Mutating a minibinder against a Solirubrobacter Clp R domain-containing protein

The starting design is a helical minibinder of 91 residues: GKSAEELIEEIIDLVKKQFKKFEKIIPPEEIEEDIDEFEDYFNEVSKGPSEEALEEVLEELEDELEDLSPVEFVFFLFSIAAYVSYDKYLN

Its target is a Clp R domain-containing protein from Solirubrobacter: MFNKFTGEARLVVGDAVEIARDLGASNVEAEHLLLAVTRGGGPVAQALASVGLDFDGLSQALVAETTRSLAAVGVTADAVAFSPYVERPKFGTSAKLVLERALRAGIAEDDKRLSSKHIVLGALRAPTGTVPRALECADVDRAALTTKISALSA

Predicted complex (target, then binder):
Amino acid sequence: MFNKFTGEARLVVGDAVEIARDLGASNVEAEHLLLAVTRGGGPVAQALASVGLDFDGLSQALVAETTRSLAAVGVTADAVAFSPYVERPKFGTSAKLVLERALRAGIAEDDKRLSSKHIVLGALRAPTGTVPRALECADVDRAALTTKISALSA
Amino acid sequence: GKSAEELIEEIIDLVKKQFKKFEKIIPPEEIEEDIDEFEDYFNEVSKGPSEEALEEVLEELEDELEDLSPVEFVFFLFSIAAYVSYDKYLN
């Protein structure tokens, strides 16, 4: 299992931890994995960028999702005093599920190596959560994007 | 305290022990490949980190391992290796 992940996929997971820490998040979540993929370069990042999901575009979609969610419950986006005392955030539930779905995607496609492609498929196949809502905010056709990512070489 | 080399060895030993707990659900030949790959990888990325960073990793390993699924464990291993690698560039 560990030996099947490409060096690029391993870096994506590590980068996601750094992104979560930089954003003051308590945990590494699915959006941090996806943001890490957008920074990695290569065909998977290019496919995401083709639908407006480069790092900045995805960041804006996530901000739009947060704003929409807070407005729906009547909370303004004023400064919430988080205690950013998480030097090394742990994996949250959404991130763990992305990684499990990435493994399933590699098995389903009979891929020998698990790459950032499979991490993205894991994120895109989440039925609910921040990532699907952010993509909806950005008017991204998730089914079409999933097909495009799935067609990439591993 | 312990030297960086002793901490690295303890971390690797705990990781090997955890991989072996998965023998009921992962083929033994795949477990051996995973152990070998992690040992090579971790020895490479852990050259030069602070003893403090290694102590933090060891403590987290002792706290986190009991409830991790195999997938969670593998991604946890990626995160500790990245942390150790990042620390050596900062310190």

Binder helices 2 and 4 surround the target's F2. Helix 4 also covers a hydrophobic patch formed by target F5, V13, F91 and L99, while helix 3 offers glutamates to target R88 and K90. All structures and outcomes here are computed, coming from comparisons of predicted interfaces rather than measurements. Each mutant is made from the template, the best binder so far.

1. Problem: Could V71->R + L77->F weaken the interaction? V71 rests against target M1 and E100, and L77 against target F2. Solution: Yes, weaker binding is predicted, and the mutant cannot be placed reliably. Either larger side chain may crowd the interface.

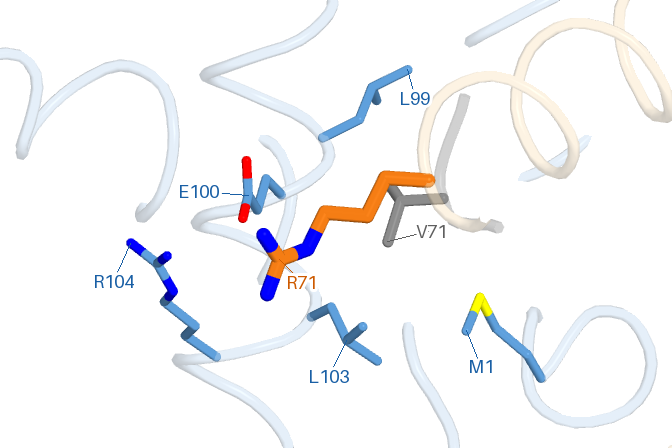
V71->R overlaid on the template's pose near target M1, L99 and E100, with the old side chain gray, the new one orange and target residues blue. Here and below, any dashes link polar atoms that lie close in one sampled model; the text follows the consensus of the predictions, so the two can differ.

2. Problem: Is binding impaired by V71->A + F75->L? V71 touches target M1 and E100, and F75 meets target F5, F91 and L99. Solution: No, predicted binding is preserved, and the template stays. A71 only grazes the target, while L75 contacts target F91, K96 and L99. Both mutations may be harmless, or their effects may cancel.

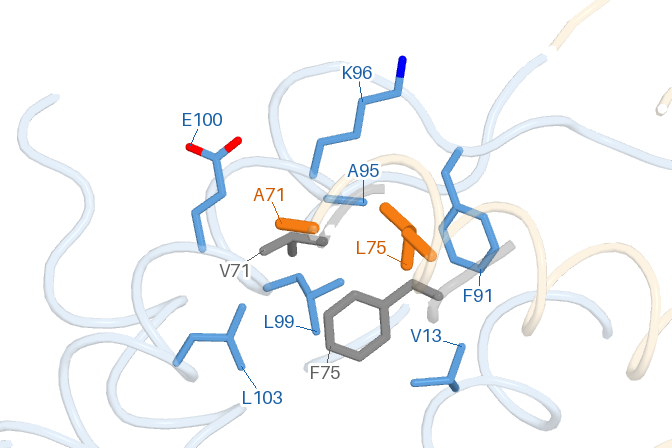
V71->A + F75->L beside target F91, K96, L99 and E100.

3. Problem: Would F76->W, at a position without steady target contact, bind better or worse than the template? Solution: Neither; predicted binding is about the same, so the mutation is not kept. The mutant's pose is uncertain, and contacts cannot explain the result.

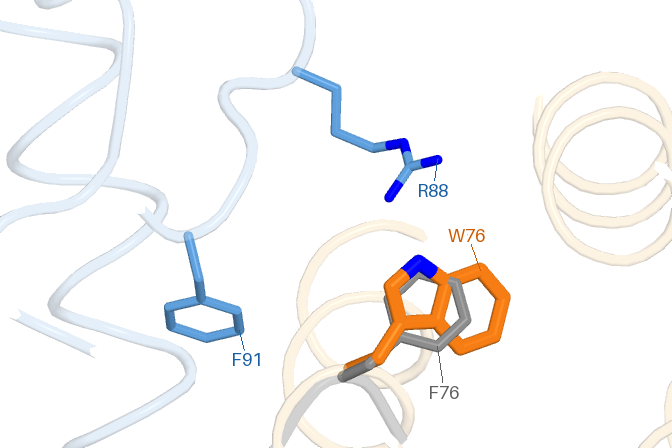
F76->W near target R88 and F91.

4. Problem: Label E60->L + F75->Y as gain, loss or neutral. E60 forms salt bridges with target R88 and K90, and F75 lies on the hydrophobic patch. Solution: A predicted loss, with no dependable pose. Leucine cannot form salt bridges, and tyrosine may bury a hydroxyl among nonpolar groups. Either could be responsible.

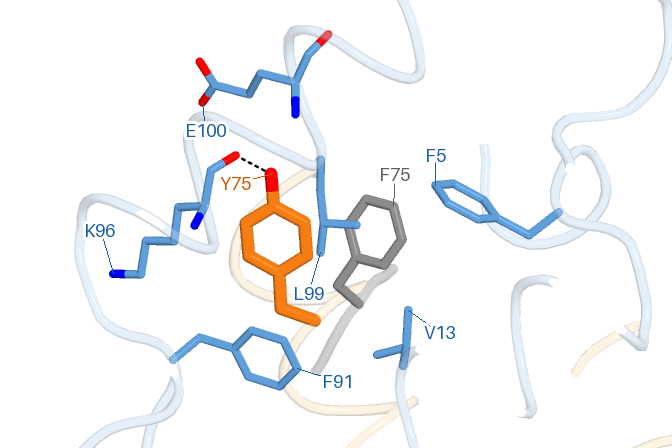
F75->Y among target F5, V13, F91 and L99.

5. Problem: Does L77->I + S79->D bind less well than the template? L77 touches target F2, while S79 hydrogen-bonds to target R88 and contacts target F91. Solution: No, it is expected to bind about as well, and the template stands. I77 still meets target F2, and D79 hydrogen-bonds to the backbone of target F91. Binder E64 loses its salt bridge to target K90, perhaps offsetting any benefit.

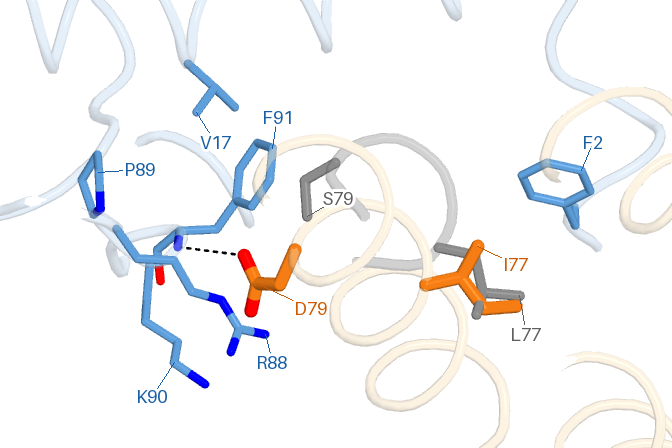
L77->I + S79->D with target F2, R88, K90 and F91.

6. Problem: Could F78->M + Y86->R weaken the interaction? F78 sits among target F2, F5, R10 and V13, and Y86 leans on target E18 and R21. Solution: Unlikely; predicted binding is far stronger, and this mutant becomes the template. M78 keeps the same neighbours, R86 forms a salt bridge with target D15, and binder Y41 now reaches target G7. Flexible methionine may fit better, and arginine complements an acidic surface, but their contributions cannot be separated.

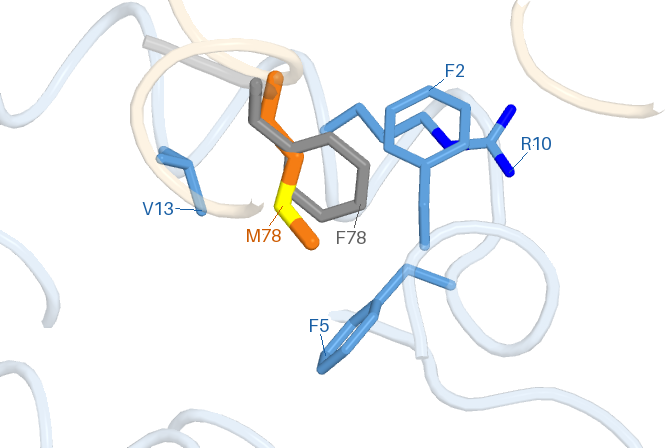
F78->M among target F2, F5, R10 and V13.

7. Problem: Is binding impaired by E37->D + M78->F? E37 lies along target F2, N3 and R10, pairing with the arginine's charge, and M78 occupies the pocket of target F2, F5, R10 and V13. Solution: Yes, modelled binding is impaired. D37 keeps the salt bridge but no longer packs against target R10, while F78 meets the same residues as methionine. The shorter acid, the rigid ring or both may fit less well.

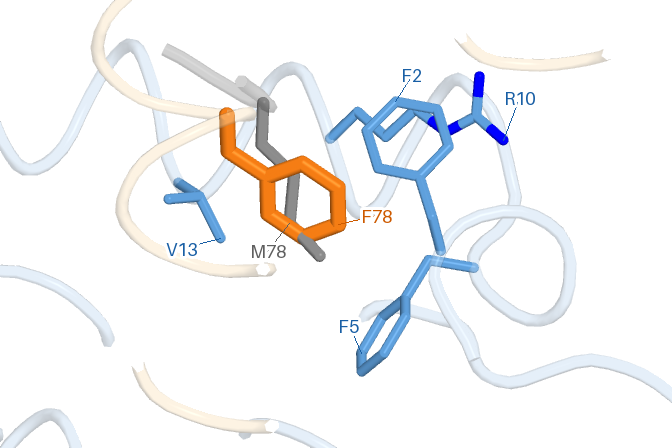
M78->F among target F2, F5, R10 and V13.

8. Problem: Suppose you are considering ordering E33->N + E72->T. E33 brushes target N3, and E72 forms a salt bridge with target K96. Is binding better or worse? Solution: Worse; predicted binding drops. N33 remains peripheral, and T72 touches target K96 without pairing with its charge. The missing salt bridge is the likelier cause.

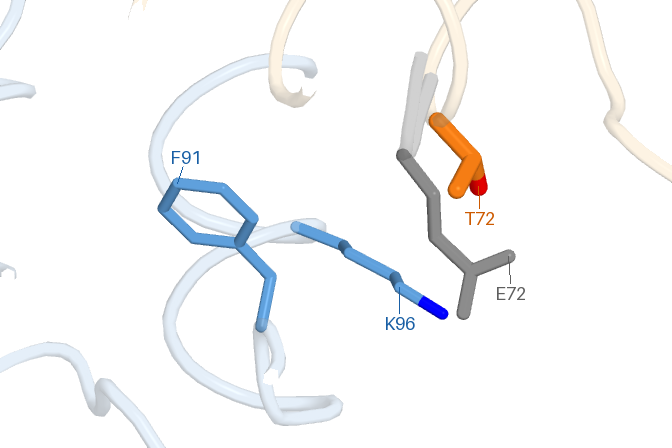
E72->T beside target F91 and K96.

9. Problem: Classify D34->T + F76->E as gain, loss or neutral. D34 hydrogen-bonds to the backbone of target M1, F2 and N3, while F76 skims target F91. Solution: A large predicted loss. T34 still hydrogen-bonds to target N3, but of the backbone bonds only that to target M1 survives. E76 makes no lasting target contact. A looser hold on the target's N-terminus is a plausible cause, though the new charge may also hurt.

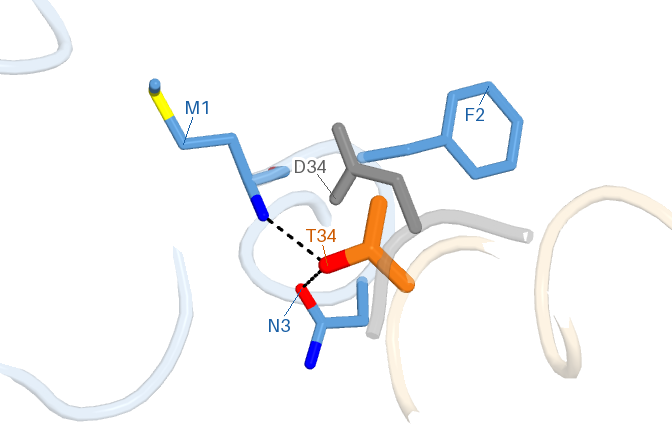
D34->T at target M1, F2 and N3.

10. Problem: Does V71->F + M78->A bind less well than the template? V71 contacts target M1, K96 and L99, and M78 fills the pocket beside target F5. Solution: Yes, far less well by prediction, and no reliable pose emerges. Alanine probably leaves a cavity, and phenylalanine may be too bulky for position 71.

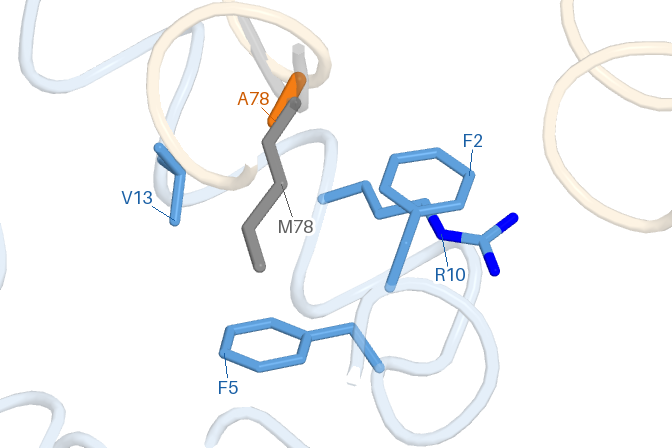
M78->A among target F2, F5, R10 and V13.

11. Problem: Could M78->W, replacing the methionine among target F2, F5, R10 and V13, weaken the interaction? Solution: Yes, it is predicted to weaken it greatly. The binder's placement becomes uncertain. Since the pocket accepts both methionine and phenylalanine, tryptophan's double ring is probably too large.

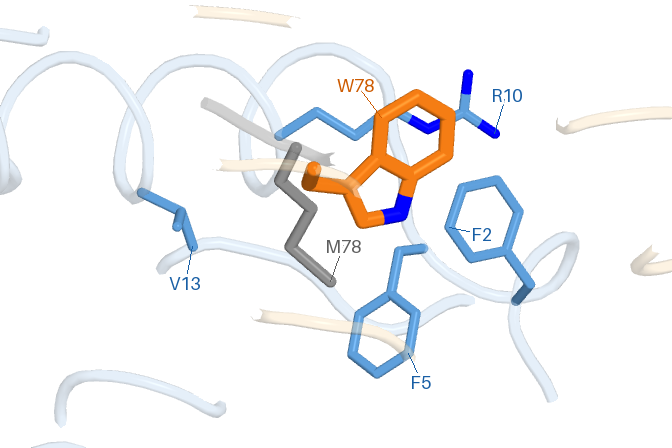
M78->W among target F2, F5, R10 and V13.

12. Problem: Is binding impaired by Y41->F? Y41 lies against target F2, G7 and R10. Solution: Yes, computed binding suffers. F41 retains only a glancing contact with target R10. The mutation removes just a hydroxyl, so that group may supply contact itself or help position the ring.

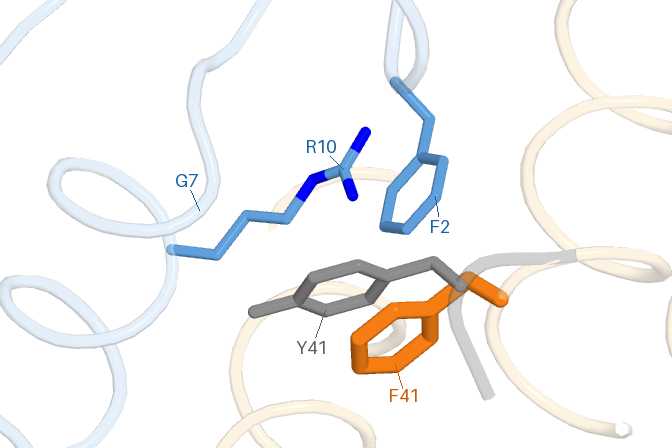
Y41->F near target F2, G7 and R10.

13. Problem: If you ordered F75->L, should you expect better or worse binding? F75 now touches target V13, F91, A95, K96 and L99. Solution: Better; predicted binding improves, making this the template. L75 keeps all those partners except A95, while binder V71 gains target E100 and binder S79 gains target F91. The smaller side chain may let helix 4 settle more snugly. In mutant 2, V71->A or the different template may have masked this benefit.

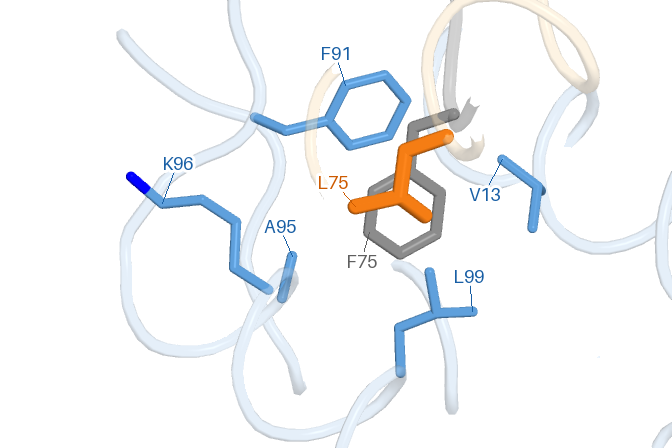
F75->L among target V13, F91, A95, K96 and L99.

14. Problem: Label E72->R as gain, loss or neutral. E72 rests on target K96 and pairs with its charge. Solution: A large predicted loss, without a trustworthy pose. Arginine probably turns attraction to the lysine into repulsion, in keeping with the milder loss in mutant 8, where this position is uncharged.

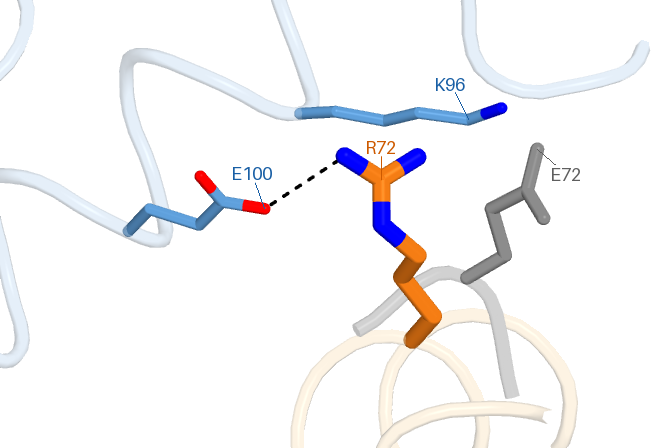
E72->R near target K96 and E100.

15. Problem: Does F38->L bind less well than the template? F38 sits against target F2. Solution: Yes, it is modelled to bind less well. L38 still touches target F2, and helix 4 picks up contacts, but binder Y41 loses target G7 and binder V71 loses target M1. The aromatic ring may seat the target's N-terminus better.

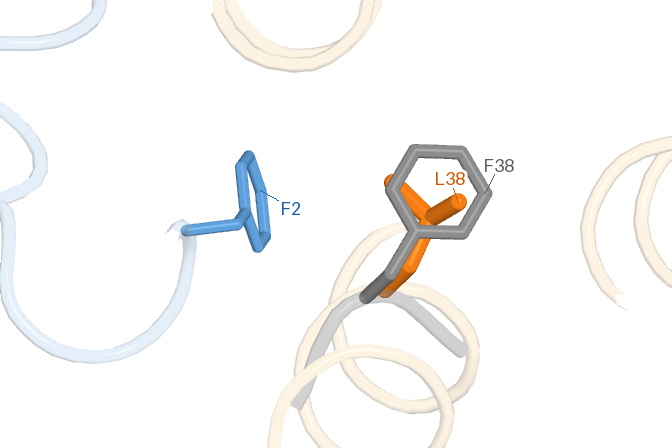
F38->L beside target F2.

16. Problem: Could P49->A + S85->Y weaken the interaction? P49 lies in a loop with no stable target contact, and S85, on helix 4, just reaches target L11. Solution: Unlikely; stronger binding is predicted, and both mutations are kept. Y85 packs against target L11, while A49 stays out of the interface. Covering the leucine with a ring probably helps, though a contribution from the loop cannot be excluded.

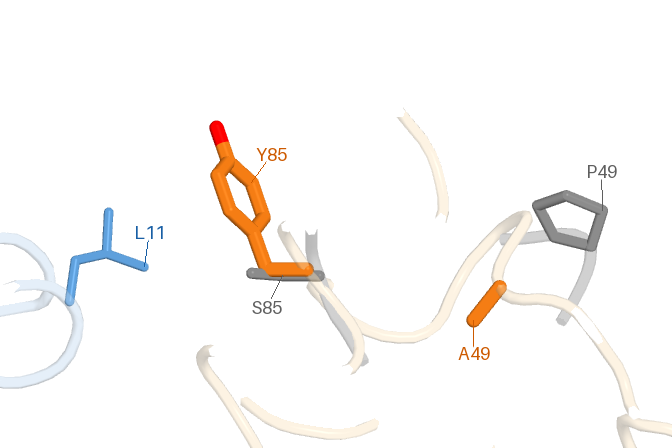
P49->A + S85->Y, shown with target L11.

The best design overall carries F75->L + F78->M + S85->Y + Y86->R + P49->A. Its interface is confidently modelled, and it is predicted to bind far better than the start: GKSAEELIEEIIDLVKKQFKKFEKIIPPEEIEEDIDEFEDYFNEVSKGASEEALEEVLEELEDELEDLSPVEFVLFLMSIAAYVYRDKYLN

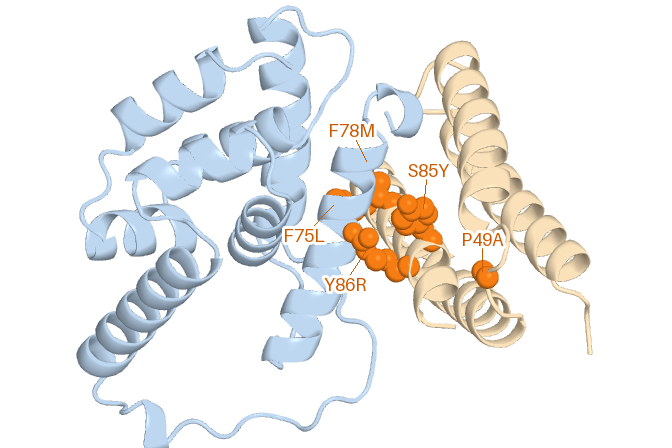
The final complex, with the target pale blue, the binder pale orange and side chains that differ from the start as orange spheres.

The predictions favor a binder that encloses the target's N-terminus, with D34 hydrogen-bonding to its backbone and the aromatic F38 and Y41 against target F2. On the hydrophobic patch they favor moderately sized nonpolar side chains: binder V71, L75 and M78. Farther along helix 4, the preferred design sets Y85 on target L11 and R86 opposite target D15. It also keeps the acidic E37, E60 and E72 facing target R10, R88 and K96, respectively.

The clearest things to avoid in the binder are tryptophan at 78, a positive charge at 72, and loss of the Y41 hydroxyl or the F38 ring. Paired mutations also warn, less conclusively, against bulk at 71, alanine at 78, tyrosine at 75 and replacing D34.